# A nanobody against a bacterial VRR-NUC protein

The starting design is a nanobody whose three binding loops, CDR1 to CDR3, and neighboring framework lie against helices of a bacterial VRR-NUC domain-containing protein. Every structure and effect described here is computed, not measured.

Target sequence: MNRRNEEHRLQVALFKWAKYASARHPGLKLMFAIPNGGARDAITGAMLKAEGVKAGVPDIFLPLSAGGFHGLFIELKTARGHPTPEQREWLMRLRHRGYATVLCRGLDEALDTITRYLGGQLSPENTGYDRNFNNQ

Starting nanobody: QVQLVESGGGLVQAGGSLRLSCAASGSISSFLFIGWYRQAPGKQRELVAAIVGKGNIFYADSVKGRFTLSRDNAKNTVYLQMNSLKPEDTAVYYCNVDYDGDYWGQGTQVTVSS

Modelled complex:
């Protein structure tokens, strides 16, 4: 399984979980995937760009205030995945605007991050070693 | 391709117990989602319990405290222990797995008499 398909399966499983977890956490119904790529040809890519699709934007947004943040953005990666420079810049700029931004490697990290965020327990301090910014 | 075989269904009196088994042809430690769904006649299929990732377990409110989901990685088998069964638990129970695709077993009937 290549890494692109593996990330897809992770995101599918995450939203499958969110569907059922929303019974206890109704705010999860607001969580959605952000299109940030997928143009196959120049015409489709130009149309999506003209419509405001931007490369490097995190994969997932939960537009629910918690823990002093305006919302949660998640960049979802495989266990060995790393953010591109463009993705890293987006995570940092969103963080400066008062959003929680987290790079999650694998499904379990994403589930833990969302659950802690909903409980107001996600620290603005760097609790995940290189999850957001690679400890630069 | 993953193949799933359910077993352990049957007829039981209210208050009784059953243990469902789902034997998988692949390594269950690699699965992203392992769940039990049920469908009663005339009703929509619903999730009963699931393991998401390595250890995140979900139970529907209707079964929480009565059902326990577990797995045995050495036997590639997932179990649903169903205690304090009620007539409204009567349904066909299906095992479901998400891995490199979406996989379903053929189902096992559970009937709880009053």
């Amino acid at each position: 399984m290549n890494r692109r398909n593996e990330e897809h399966r992770l995101q599918v499983a995450l939203f499958k979980w969110a569907k059922y977890a929303s019974a206890r956490h109704p705010g999860l119904k607001l969580m959605f995937a952000i299109p940030n790529g997928g143009a196959r040809d120049a015409i489709t890519g130009a149309m999506l760009k003209a419509e405001g699709v931007k490369a490097g934007v995190p994969d997932i947004f939960l537009p629910l205030s918690a823990g002093g943040f305006h919302g949660l953005f998640i960049e979802l990666k495989t266990a060995r995945g790393h953010p591109t420079p463009e993705q890293r810049e987006w995570l940092m700029r969103l963080r400066h605007r008062g959003y929680a931004t987290v790079l999650c490697r694998g499904l379990d990290e994403a589930l833990d991050t969302i659950t802690r965020y909903l409980g107001g327990q996600l620290s603005p301090e760097n609790t995940g070693y290189d999850r957001n910014f690679n400890n630069q | 391709q993953v193949q799933l075989v359910e077993s352990g269904g049957g007829l039981v009196q209210a208050g009784g117990s059953l243990r469902l088994s789902c034997a998988a042809s692949g390594s269950i430690s690699s699965f992203l989602f392992i769940g039990w769904y049920r469908q009663a006649p005339g009703k929509q299929r619903e999730l009963v319990a699931a393991i998401v990732g390595k250890g995140n377990i979900f139970y529907a409110d209707s079964v929480k405290g009565r059902f326990t989901l577990s797995r045995d990685n050495a036997k590639n088998t997932v179990y649903l222990q169903m205690n304090s069964l009620k007539p409204e638990d009567t349904a066909v129970y299906y095992c479901n797995v998400d891995y490199d695709g979406d996989y379903w077993g053929q189902g096992t009937q559970v009937t709880v008499s009053s």

Residues are numbered sequentially along each chain, not by an antibody scheme. In CDR1, L32 nestles among target R9, L10, A13 and L107, while F33 rests against target K16. CDR2 meets target W17, Y20, D108 and L111, and framework Y37 and L47 also reach Y20. CDR3 makes polar contacts with target R9 and K16.

Each trial makes substitutions in the incumbent, the best nanobody so far, and is compared with it.

## CDR2 and the target's aromatic patch

Trial 1. Is the F58E, Y99L variant an improvement over the incumbent?

Prediction: No, it's a step backward. In CDR2, F58 lies against target Y20. Glutamate gives that up, instead touching W17 and A21, hydrogen bonding to W17 and forming a salt bridge with R24. In CDR3, Y99 only grazes target R9, whereas L99 makes a backbone hydrogen bond to it. The polar gains may not repay the lost packing, but neither substitution is tested alone.

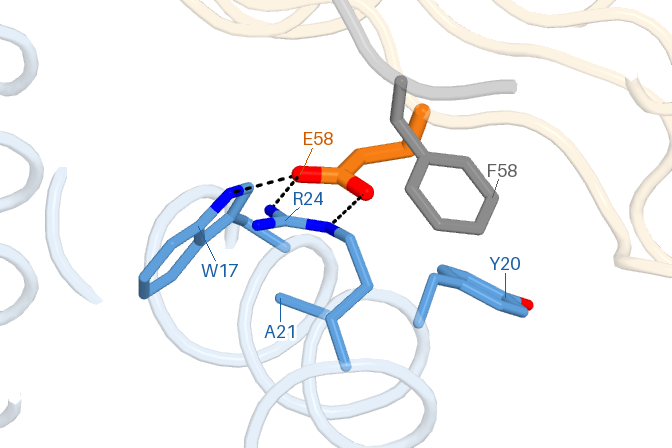
F58E near target W17, Y20, A21 and R24, with the old side chain gray, the new one orange and target residues blue. These views use one predicted model apiece and draw its polar contacts as dashes; a bond that most other predictions lack is treated as absent in the text.

Trial 2. Would the F58I variant outcompete the incumbent for the target?

Prediction: Yes, plausibly it would. Isoleucine keeps the contact with target Y20 and adds W17. A branched, nonpolar side chain seems to fit between these rings better than phenylalanine does. F58I is carried forward.

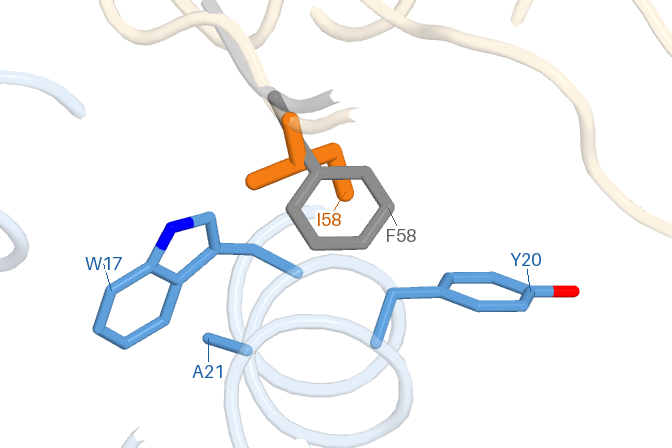
F58I beside target W17, Y20 and A21.

Trial 3. Statement: F33Y would impair recognition of the target. True?

Prediction: True, recognition would be impaired. Either ring rests against target K16, and the added hydroxyl finds no hydrogen bond with the target. Binder D98 gains a salt bridge to K16, but N56 loses target L111. Burying an unpaired hydroxyl could explain the cost.

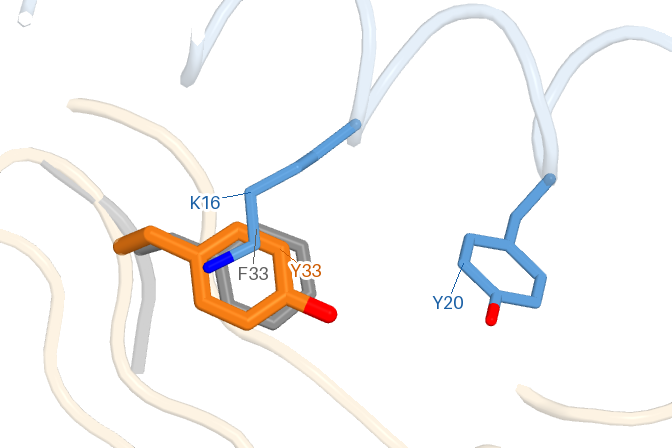
F33Y with target K16 and Y20.

Trial 4. Does G55D with I57T improve on the incumbent?

Prediction: Yes, it is an improvement. CDR2 position 55 only brushes target D108 before and after, and position 57 has no lasting contact. Elsewhere, F33 gains target Y20, while K54 stops packing against D108. The loop may settle differently, though the contacts give no clear cause and cannot apportion credit. Both substitutions are kept.

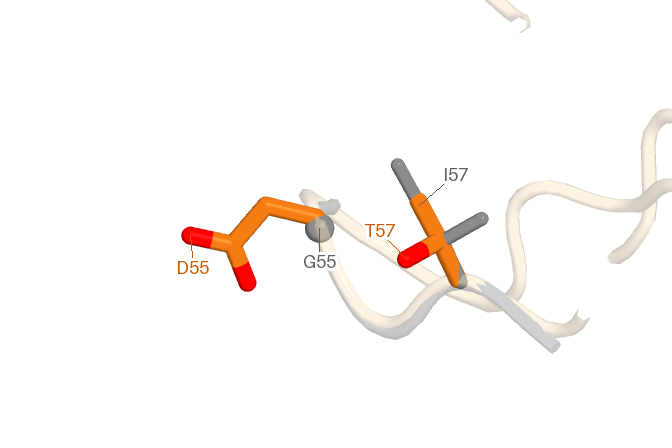
G55D and I57T, with no target residue near enough to draw.

Trial 5. Would G53H outcompete the incumbent?

Prediction: No, it would plausibly lose by a wide margin. G53 in CDR2 skims target L107 and D108. With histidine, the complex has no reliable modelled arrangement, so its contacts cannot be read. There may be no room for a ring.

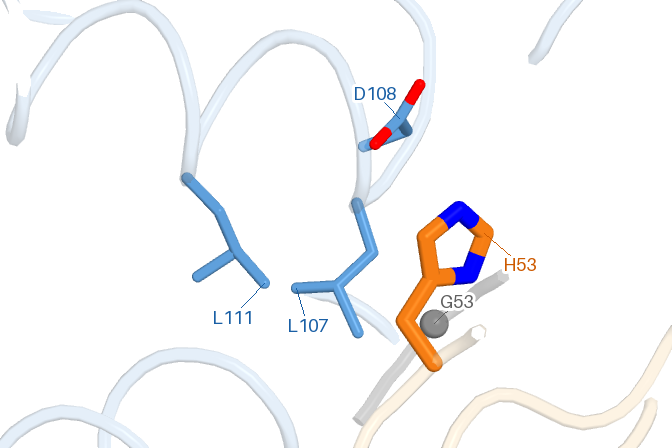
G53H near target L107, D108 and L111.

## The loops around target A13 and L107

Trial 6. Statement: D98L would impair recognition. True?

Prediction: Not true; recognition would improve. In the incumbent, CDR3's D98 makes only glancing contact with target V12 and K16. Leucine settles against V12 and A13, and neighboring Y99 now leans on target R9. This nonpolar stretch of helix probably favors a hydrocarbon over a charge. D98L is carried forward.

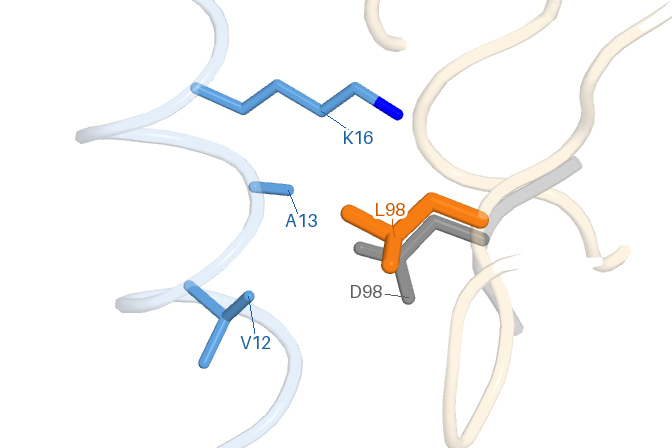
D98L alongside target V12, A13 and K16.

Trial 7. Is F33L an improvement over the incumbent?

Prediction: No, it's a step backward. F33 now spans target K16 and Y20, but leucine reaches only K16. Binder Y37 abandons Y20 for a hydrogen bond to K16, and L32 loses target A13, although V52 gains A13 and L107. Together with F33Y, this suggests the site prefers an unadorned aromatic ring.

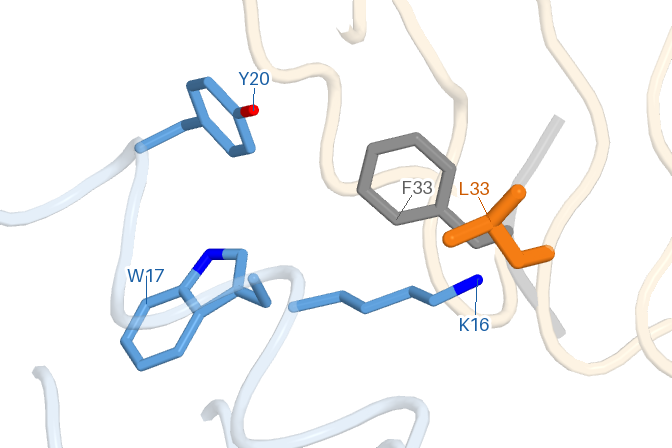
F33L near target K16, W17 and Y20.

Trial 8. Would G53S outcompete the incumbent?

Prediction: No, plausibly it would lose. Serine turns glycine's faint contacts into packing against target L107 and a hydrogen bond to D108. Those gains do not explain the decline. Given the histidine result, the loop may need glycine's small size or backbone freedom.

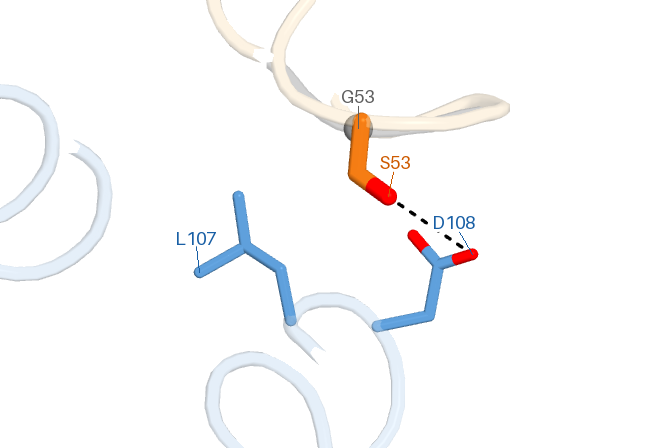
G53S next to target L107 and D108.

Trial 9. Statement: L32W would impair recognition. True?

Prediction: True, and severely. Tryptophan retains leucine's partners, target R9, L10, A13 and L107, and extends to E6, while binder Y99 loses R9. The bulky ring may crowd a site that leucine already fills.

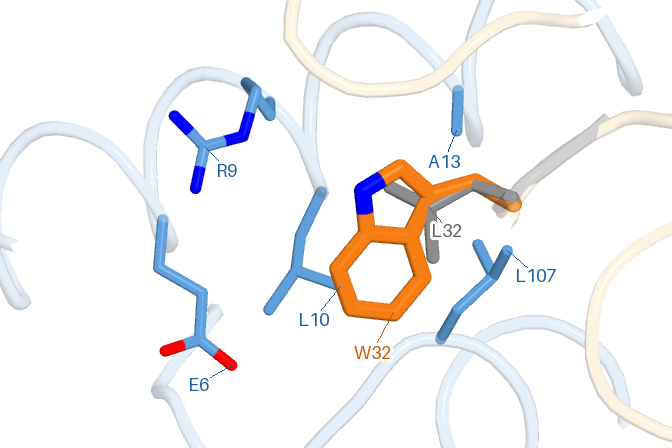
L32W among target E6, R9, L10, A13 and L107.

Trial 10. Does L98I improve on the incumbent?

Prediction: No, it's a large step backward. Isoleucine keeps target A13 but trades V12 for R9 and K16. Binder V52 gains target L107, yet L32 loses A13, and both F33's contact and Y37's hydrogen bond with Y20 disappear. Branching closer to the backbone may shift how the whole nanobody sits.

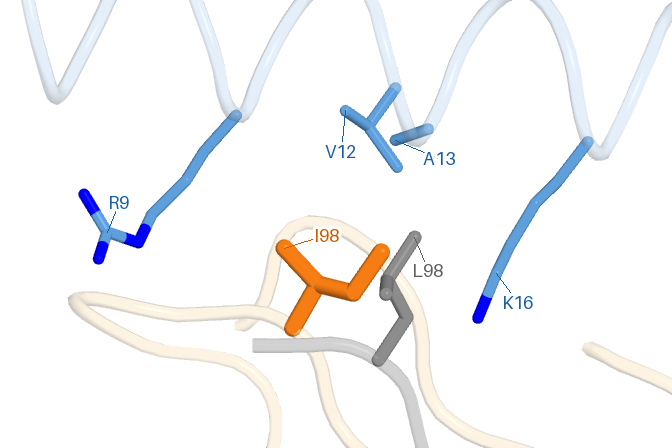
L98I against target R9, V12, A13 and K16.

Trial 11. Would L32Q with I58V outcompete the incumbent?

Prediction: No, it would plausibly lose badly. Polar Q32 keeps only target L10 of leucine's partners. The shorter V58 leaves target Y20 and scarcely reaches W17. Binder F33 and Y37 also lose Y20, although L47 gains a backbone hydrogen bond to it. Both nonpolar patches lose packing, so either substitution could be responsible.

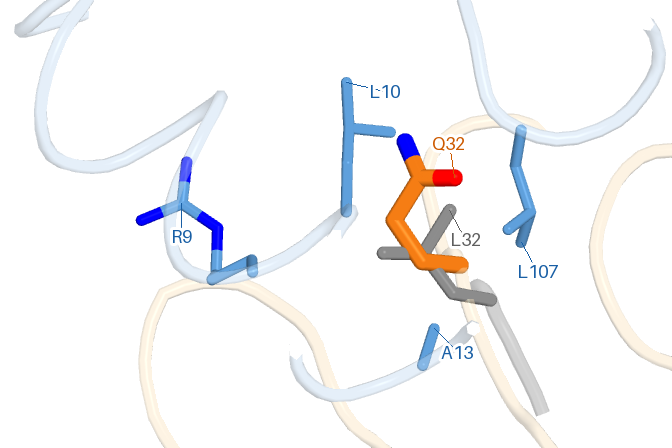
L32Q near target R9, L10, A13 and L107.

Trial 12. Statement: G53S with N56S would impair recognition. True?

Prediction: True, recognition would suffer greatly. S53 again meets target L107 and D108. N56 in the incumbent hydrogen bonds to target W17 and lies against L111, whereas the shorter serine loses that bond and merely grazes L111. The decline exceeds that of G53S alone, suggesting that asparagine's reach matters.

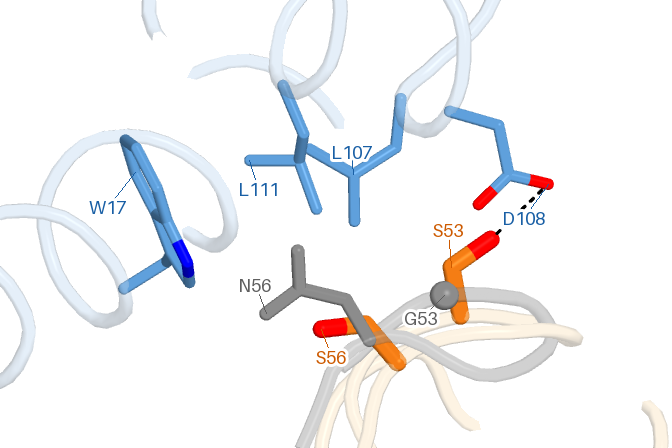
G53S and N56S with target W17, L107, D108 and L111.

## Across the three loops

Trial 13. Is S30K with Y59F an improvement over the incumbent?

Prediction: No, it's on par. Neither position 30 in CDR1 nor 59 in CDR2 holds a contact with the target, before or after, which probably explains the indifference. The incumbent stays.

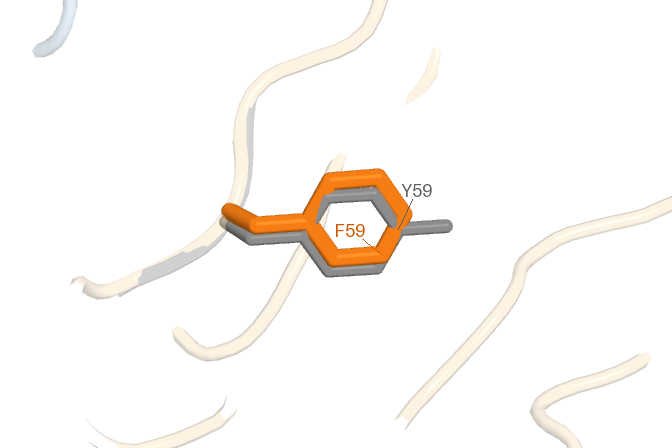
Y59F, with no target residue close enough to show.

Trial 14. Would L32Y with V52P outcompete the incumbent?

Prediction: No, it would plausibly fall far behind. Tyrosine keeps target R9 and L10 and reaches E6, but loses A13 and L107. Proline retains valine's contacts with target W17 and L111, though it may constrain CDR2. Binder F33 loses target Y20, and the hydrogen bonds from Y37 to Y20 and N56 to W17 vanish. D55 and Y99 gain backbone hydrogen bonds to target D108 and R9, respectively, but D55 also sits near D108's like charge. The two substitutions' effects cannot be separated.

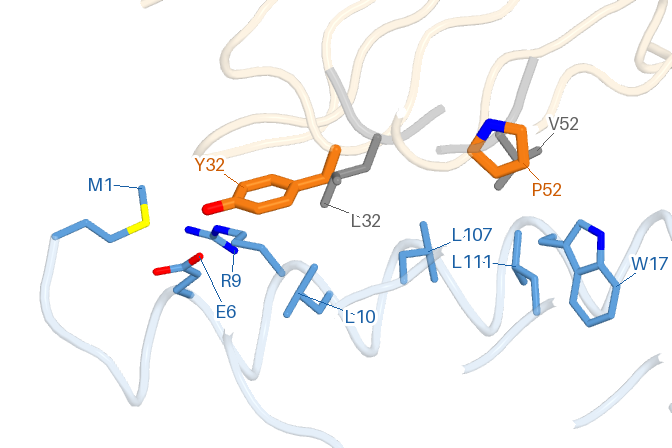
L32Y and V52P with target M1, E6, R9, L10, W17, L107 and L111.

Trial 15. Statement: D55A would impair recognition. True?

Prediction: Not true; recognition stays steady. Alanine, like aspartate, hardly reaches target D108, and framework K64 gains packing against target R24. The negative charge at 55 appears dispensable. D55 is retained.

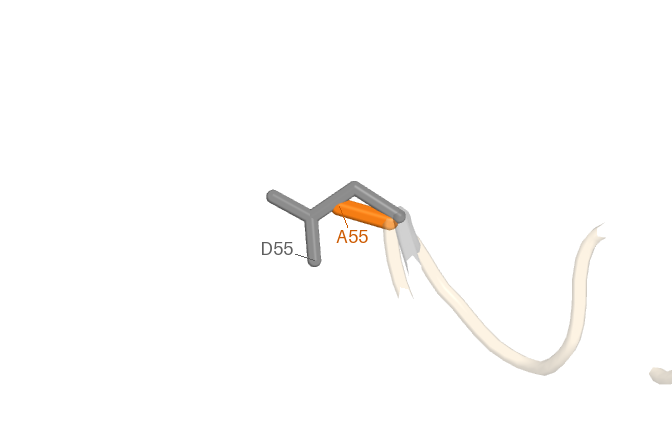
D55A, with no target residue within drawing range.

Trial 16. Is D100F an improvement over the incumbent?

Prediction: No, the two are level. CDR3's D100 just brushes target R9. Phenylalanine lies against M1 and R9, and binder S30 gains a backbone hydrogen bond to R9. Contacts near the target's possibly mobile N-terminus may be worth little. D100 stays.

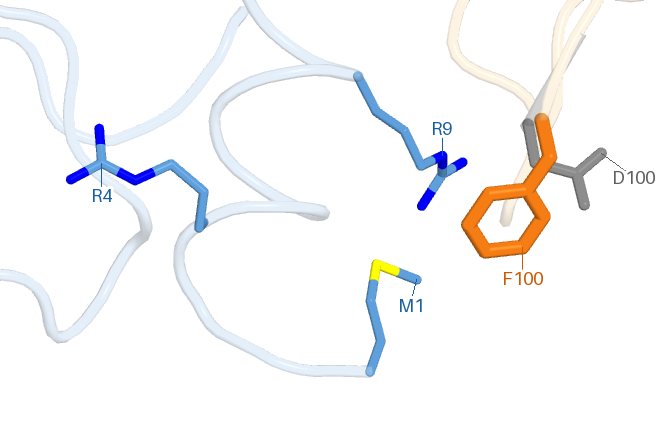
D100F near target M1, R4 and R9.

Trial 17. Would Y59E outcompete the incumbent?

Prediction: Plausibly not; they look evenly matched. Neither side chain engages the target, so the added charge seems to matter little. Y59 stays.

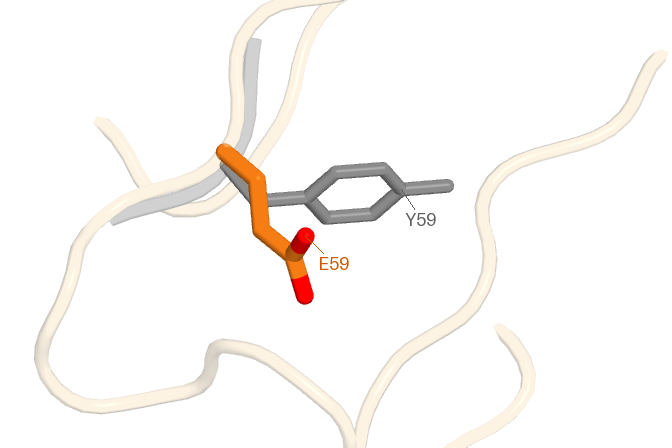
Y59E, with no target residue nearby to draw.

## What this target wants from a binder

The best design comes from trial 6 and carries G55D, I57T, F58I and D98L. It is predicted to bind far better than the start, with a confidently modelled interface.

Final nanobody: QVQLVESGGGLVQAGGSLRLSCAASGSISSFLFIGWYRQAPGKQRELVAAIVGKDNTIYADSVKGRFTLSRDNAKNTVYLQMNSLKPEDTAVYYCNVLYDGDYWGQGTQVTVSS

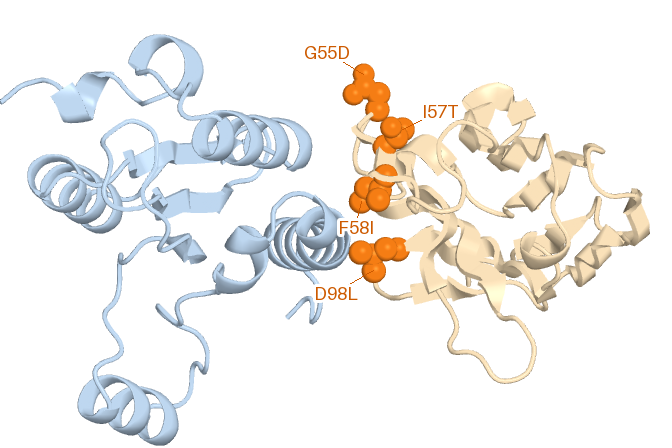
The final complex, with the target pale blue, the binder pale orange and side chains that differ from the start as orange spheres.

The predictions favor closely fitted nonpolar side chains: L32 against target R9, L10, A13 and L107; L98 against V12 and A13; F33 across K16 and Y20; and I58 against W17 and Y20. Binder V52 and L47 extend this packing, and Y99 rests against target R9.

Polar groups complete the modelled interface. Binder Y37 hydrogen bonds to target Y20, N56 to W17, and the K54 backbone to D108, while N96 and D102 engage K16. Of these, only N56 is probed by substitution. Positions 30, 55, 59 and 100 tolerate the changes tried in the later trials.

The predictions argue against adding a side chain at 53, enlarging L32, or shortening N56. They also disfavor tyrosine or leucine at 33 and isoleucine at 98. Extra contacts alone are a poor guide, especially when they come at the cost of the binder's hold on target Y20.